Client: The target is a Nudix hydrolase domain-containing protein: MFLFRYDNEEVGVHWAMPGGGLDPGETPREGALRELREETGWTDVVPGPLLCTWEHDYTRAGVPVRQHEHVFLGEGPHRQPVGDLVPAHREDGILTWRWWTPAELAVAGEALWPPQLPELLAKRARRTGAAPEHLGFVPGGRAGRG

The starting minibinder is: GEEILASSREGLDDELIERLRKLIKIVGERAPEEVVEELKREMLEVDFSNYREEQVELFKEMLREVFKKQEDKIGKKIQEEILEEVEKRFR

This is the structural model for those sequences.
Amino acid sequence: MFLFRYDNEEVGVHWAMPGGGLDPGETPREGALRELREETGWTDVVPGPLLCTWEHDYTRAGVPVRQHEHVFLGEGPHRQPVGDLVPAHREDGILTWRWWTPAELAVAGEALWPPQLPELLAKRARRTGAAPEHLGFVPGGRAGRG
Amino acid sequence: GEEILASSREGLDDELIERLRKLIKIVGERAPEEVVEELKREMLEVDFSNYREEQVELFKEMLREVFKKQEDKIGKKIQEEILEEVEKRFR
Repeated sequence: MFLFRYDNEEVGVHWAMPGGGLDPGETPREGALRELREETGWTDVVPGPLLCTWEHDYTRAGVPVRQHEHVFLGEGPHRQPVGDLVPAHREDGILTWRWWTPAELAVAGEALWPPQLPELLAKRARRTGAAPEHLGFVPGGRAGRG
Repeated sequence: GEEILASSREGLDDELIERLRKLIKIVGERAPEEVVEELKREMLEVDFSNYREEQVELFKEMLREVFKKQEDKIGKKIQEEILEEVEKRFR
């Protein structure tokens, strides 16, 4: 599973899939594919089904606001990001990237977004074609309290 | 090939966040009898027809959170009226 490592001042260090906010007029699927292309340089990912939705709170200019996320599956080669992506990664707070195995996700030492990601992928591995999971509101994670 | 995940995030835009900020200030700073008229006036300034249904529902959710924090100032009837006005202006 390909994930970026983020360091967000509000939530701290976490791993999340490529993604970002919708542009005007985009469907959630269109936005997800565009963000994937912008952040990885991959233009040939085969779009797949919705895996899950979830909601979480985020602070913007001192106002707590809620985001609704749609997570889509896609299919493509095992490869690294392509092109000059440093400016986009710097703007988005992306520190690095990694390909994770299911076993590695199950024992991840840093936060995953959504935190249910290992369970969702394990359920999918047991039953292909499962309906998307609507996780609802997921409380914001915070780094570093053990 | 490999399975690849991608996400999209939908939330309030700058316009709706600014409106939410103004509503928070009105509820926090106005006397209860003034709050209703100020809230209704702010809702008239927003063209909700420019937004997706998911954004309008999210804005209503955030309004409910604001009302919850100030529940001694705004009765349930007034809360419902404000939320209905948002829905009415959405097409």

Consultant: All structures and binding effects here are predicted, not measured.

Client: What happens to binding with binder mutations E to M at position 3 and D to E at 14?

Consultant: It likely stays put, so the starting design remains our template. M3 trades a salt bridge with target R124 for packing against target L73. E14, still acidic, keeps the bridge to target R60.

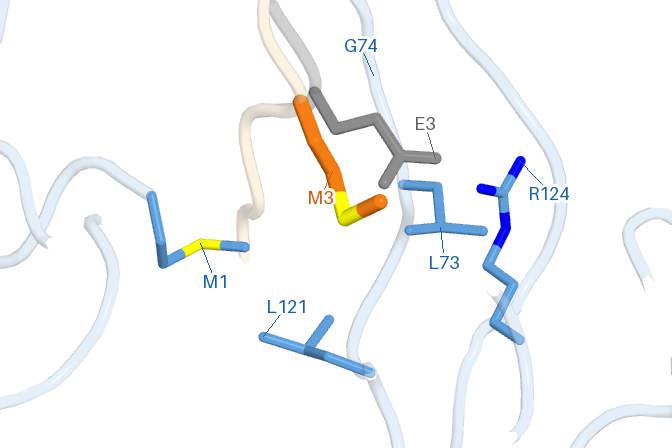
E (gray) to M (orange) at position 3, with target L73, L121 and R124 in blue. Each close-up shows one of several predicted models, with close polar atoms joined by dashes; some don't hold up in repeat predictions, and the text doesn't count them.

Client: Do D to Y at 14 and L to A at 20 strengthen predicted binding?

Consultant: No, it appears comparable. Y14 loses the bridge to target R60, while the smaller A20 still reaches target V63.

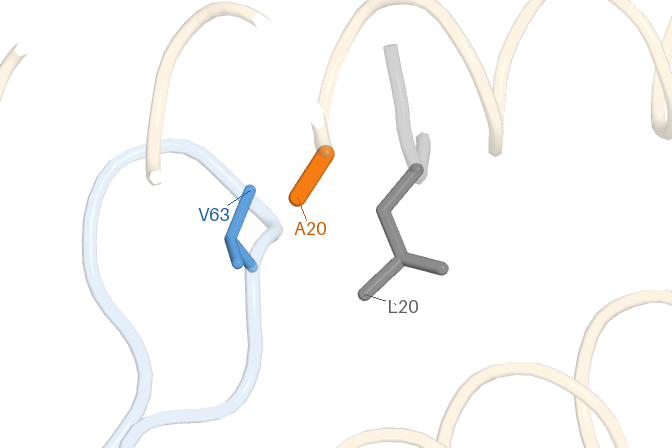
L to A at 20, overlaid beside target V63.

Client: How is recognition affected by E to G at 2, E to D at 10, I to L at 24 and E to S at 61?

Consultant: It is predicted to suffer, and the mutant cannot be placed reliably. Losing E2's packing against target H78 and W99, or E61's bridge to target R66, may contribute.

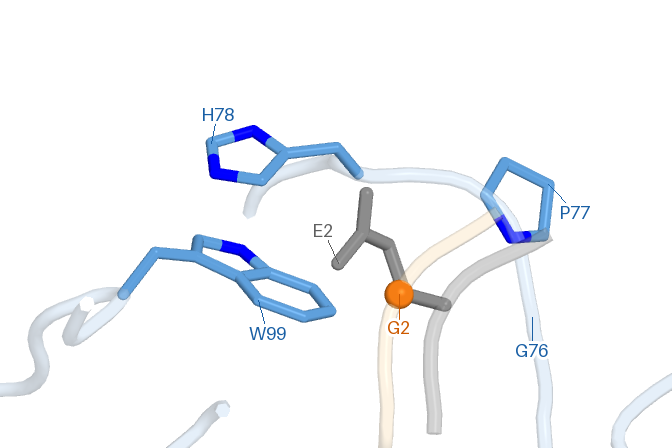
E to G at 2, near target H78 and W99.

Client: What happens with E to L at 2, L to Y at 5, A to Y at 6 and E to H at 65?

Consultant: Binding likely holds steady. L2 keeps its predecessor's contacts, Y5 hydrogen-bonds to target R124, Y6 adds target L33 and L73, and H65 meets target P64. The rings apparently fit without net benefit.

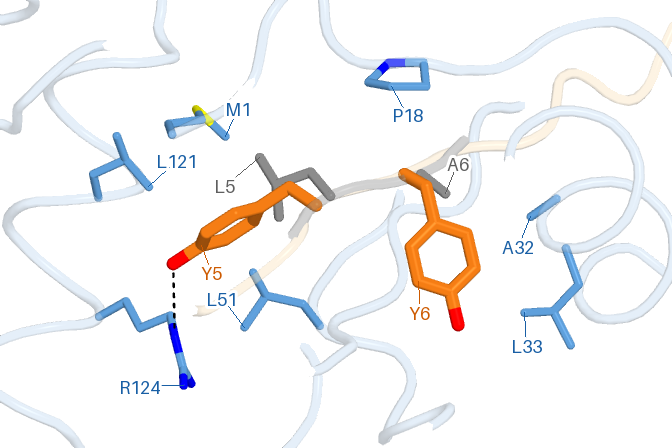
L to Y at 5 and A to Y at 6, near target L33 and R124.

Client: Is binding stronger with E to S at 2, S to A at 8, M to N at 62 and E to Y at 65?

Consultant: No, it is predicted to be similar. S2 loses target H78, and A8 the hydrogen bond to target P28. New hydrogen bonds from N62 and Y65 to target R66 and D57, respectively, may compensate.

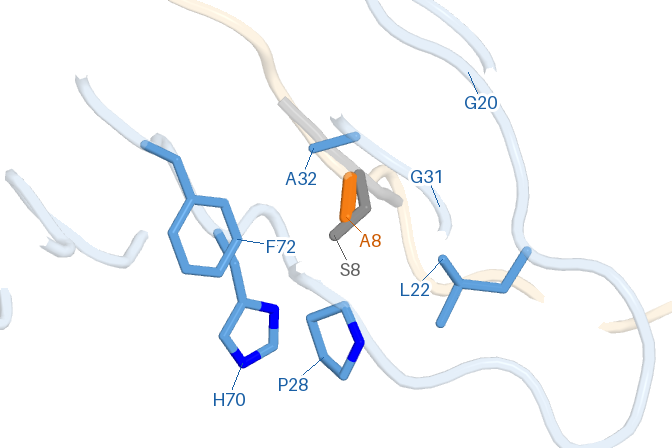
S to A at 8, near target P28 and A32.

Client: How do S to V at 8 and R to N at 9 affect recognition?

Consultant: It looks essentially the same in the prediction. V8 touches target P28 without hydrogen-bonding. N9 exchanges a salt bridge with target E69 for hydrogen bonds to target Q67 and G20, suggesting that the charge is dispensable.

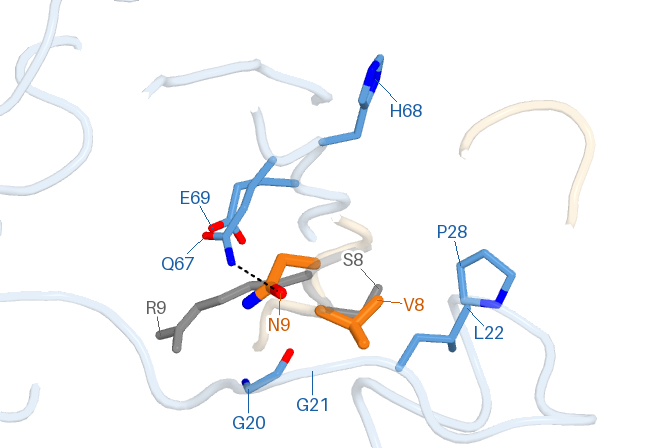
S to V at 8 and R to N at 9, near target P28, Q67 and E69.

Client: What happens with R to F at 9 and L to I at 58?

Consultant: Predicted binding goes up, and this mutant becomes the template. F9 gives up the bridge to target E69 but lies against target G20 and now G21, whose exposed backbone plausibly suits a flat ring. I58 adds target H68, so either mutation could be responsible.

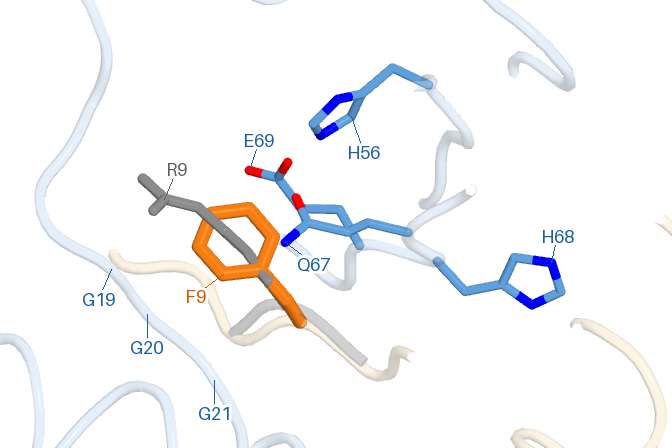
R to F at 9, near target G20, G21 and E69.

Client: Do E to L at 2, E to R at 3, E to F at 10 and I to K at 58 strengthen binding?

Consultant: No, it is predicted to be far weaker. Although F10 packs against target H68, L2 loses target W99 and K58 leaves target R66 and H68. R3 cannot bridge to target R124. Placing positive charges near these arginines may hurt.

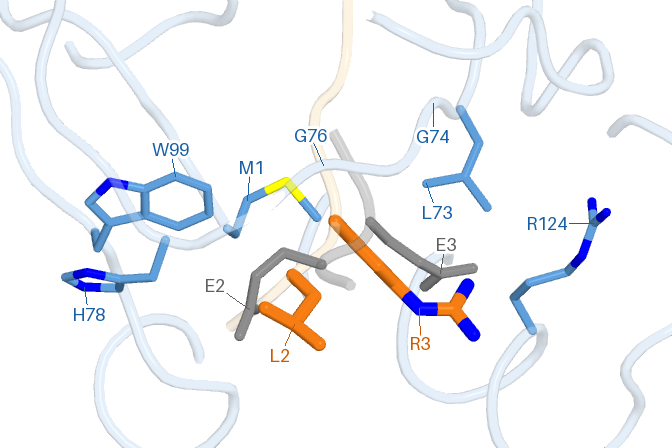
E to R at 3 and E to L at 2, near target W99 and R124.

Client: How does recognition respond to L to Y at 5, L to A at 20, R to I at 21 and E to M at 54?

Consultant: It likely suffers. Y5 stays among hydrophobic target residues and A20 keeps target V63. However, I21 and M54 lose hydrogen bonds to target A61 and H68, respectively. No single cause is isolated.

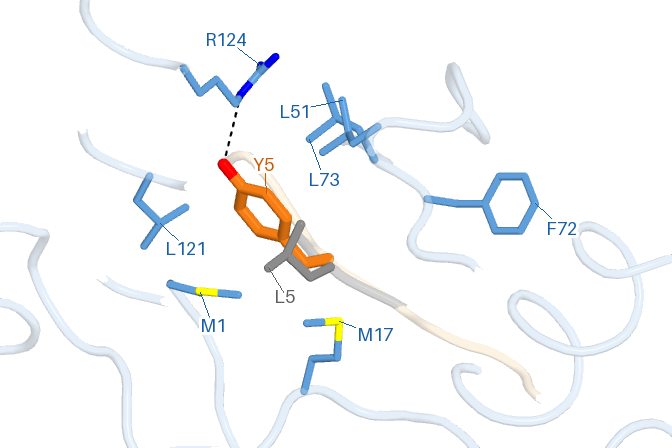
L to Y at 5, near target M17, L51 and L73.

Client: What happens with E to K at 2, F to R at 9, I to V at 58 and K to E at 77?

Consultant: Binding likely falls sharply. With no dependable pose, contacts cannot explain it, though both mutations that produced the template are replaced.

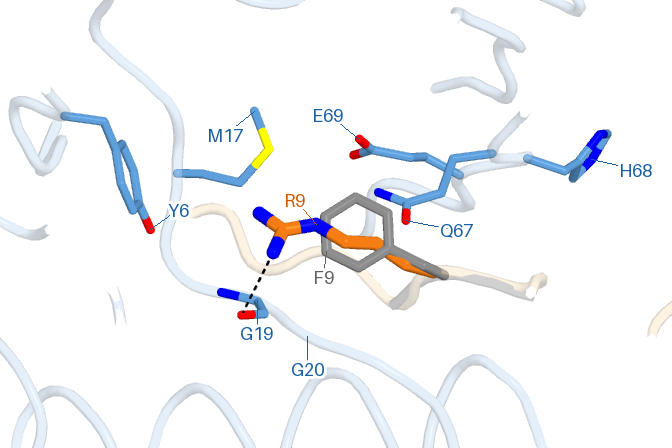
F to R at 9, near target G20 and E69.

Client: Is binding stronger with E to P at 2 and E to F at 54?

Consultant: No, it is predicted to weaken. P2 keeps the backbone bond to target G76 but loses target W99, and F54 loses target H68.

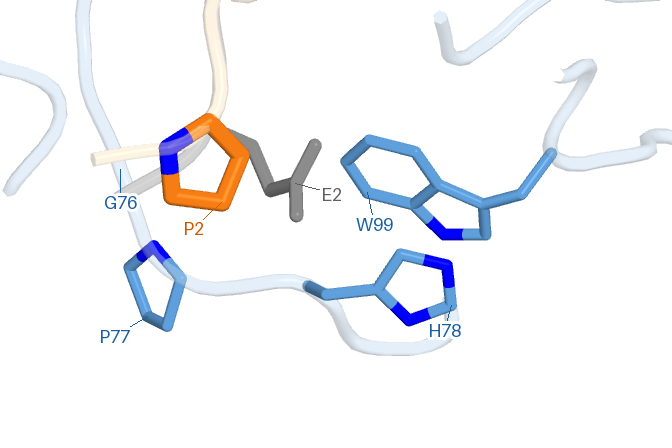
E to P at 2, near target G76 and W99.

Client: How do G to D at 1 and L to R at 5 affect recognition?

Consultant: It is expected to suffer greatly, with no trustworthy placement. G1 only grazes the target, whereas L5 nestles against target M1, M17 and L73, where burying a charge is probably costly.

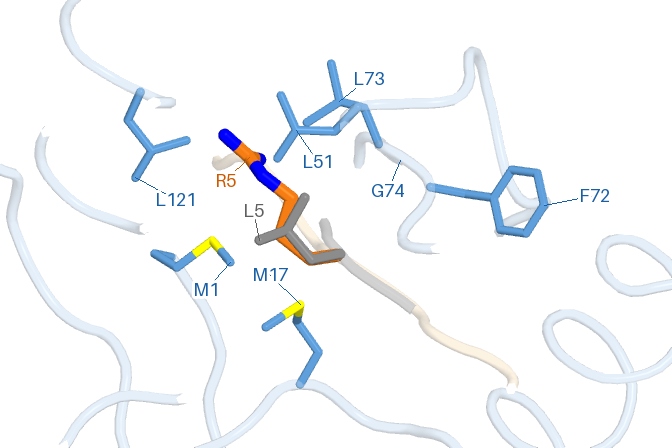
L to R at 5, near target M1, M17 and L73.

Client: What happens with S to L at 7 and E to K at 10?

Consultant: Binding likely drops steeply, and the pose is uncertain. The template's S7 sits against target M17 and V71 and hydrogen-bonds to target E69. Leucine may crowd that spot, though the charge reversal could also matter.

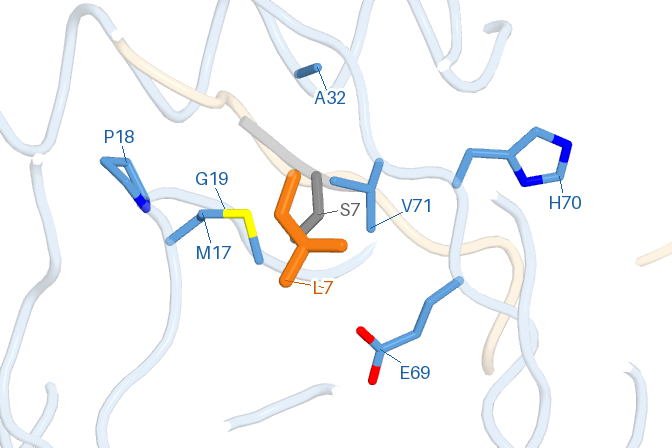
S to L at 7, near target M17, E69 and V71.

Client: Do E to M at 3, D to E at 14, S to K at 49 and E to A at 54 strengthen binding?

Consultant: Yes, predicted binding is far stronger, making this the template. M3 lies against hydrophobic target L73 and L121, and E14 bridges to target R60, which binder L12 now touches too. K49 and A54 make no lasting contact. The first two mutations look neutral on the starting design, so contacts don't fully explain the gain.

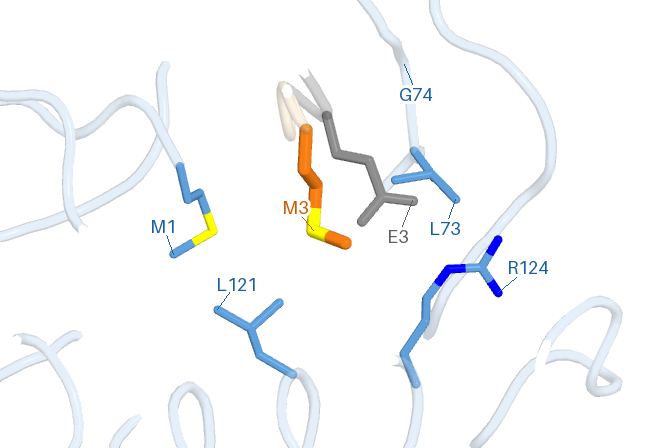
E to M at 3, near target L73 and L121.

Client: How is recognition affected by L to M at 5 and E to D at 45?

Consultant: It likely suffers badly. M5 keeps most of leucine's neighbours, exchanging target V71 for L117. D45 loses a glancing contact with target R66, and binder L12 leaves target R60. These modest shifts hardly explain the drop.

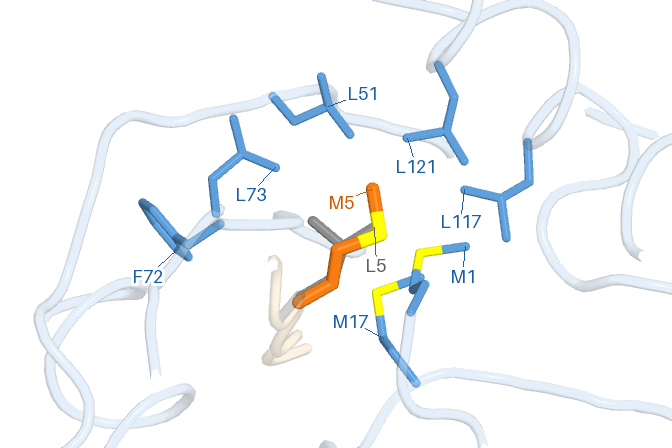
L to M at 5, near target M17, L73 and L117.

Client: What happens with F to Y at 9 and G to I at 11?

Consultant: Predicted binding goes far down. Y9 keeps the ring's contacts and I11 meets target V65 and Q67, but binder L12 and E14 both lose target R60. Replacing the flexible glycine may reshape the loop.

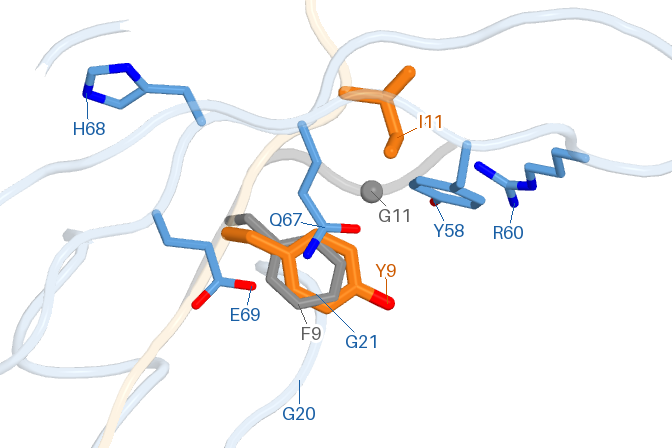
F to Y at 9 and G to I at 11, near target G20, R60 and Q67.

Client: Is binding stronger with L to S at 5, F to V at 9, E to P at 10 and L to T at 44?

Consultant: No, it is predicted to be much weaker, without a credible pose. Shrinking L5, F9 and L44 probably sacrifices packing, in L44's case against target D57 and P64 to R66.

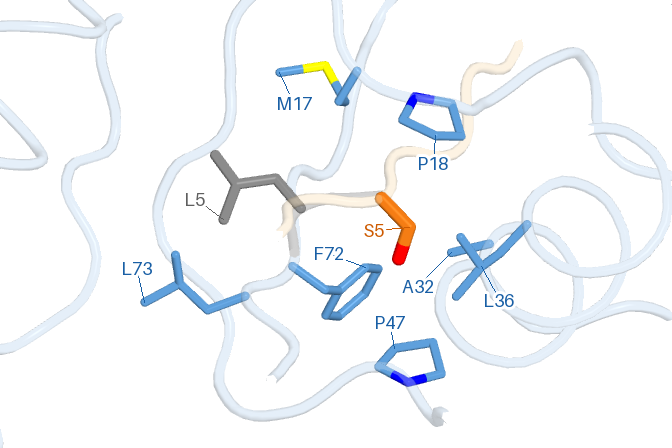
L to S at 5, near target M17 and L73.

Client: Which design comes out best?

Consultant: The one combining E to M at 3, R to F at 9, D to E at 14, S to K at 49, E to A at 54 and L to I at 58. It is predicted to bind far better than the start: GEMILASSFEGLDEELIERLRKLIKIVGERAPEEVVEELKREMLEVDFKNYREAQVEIFKEMLREVFKKQEDKIGKKIQEEILEEVEKRFR

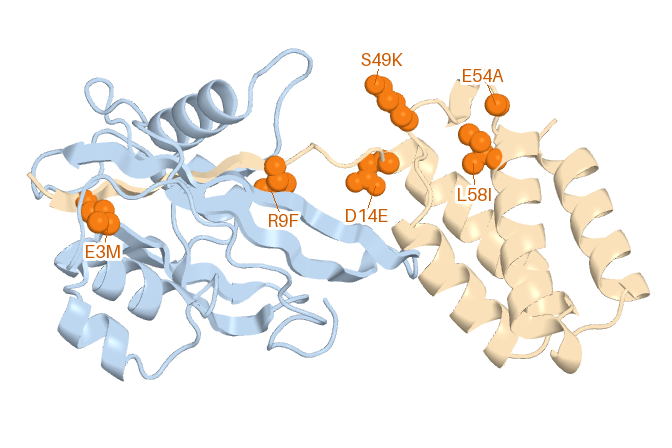
The final complex, with the target pale blue, the binder pale orange and mutated side chains as orange spheres.

Client: What does this target want from a binder?

Consultant: The predictions favor a strand at binder positions 2 to 9, hydrogen-bonded to the target's backbone. Hydrophobic M3, I4 and L5 supply packing, small S7 bonds to target E69, and aromatic F9 covers target G20 and G21. Beyond it, the best design keeps G11, an acid at 14 facing target R60, and greasy helix residues, including I17, L20 and L44, against target V63 to R66.

They disfavor arginine, serine or methionine at 5, bulk at 7 or 11, and positive charge at 3 or 58. Since these mutations all come in combinations, each preference is an inference.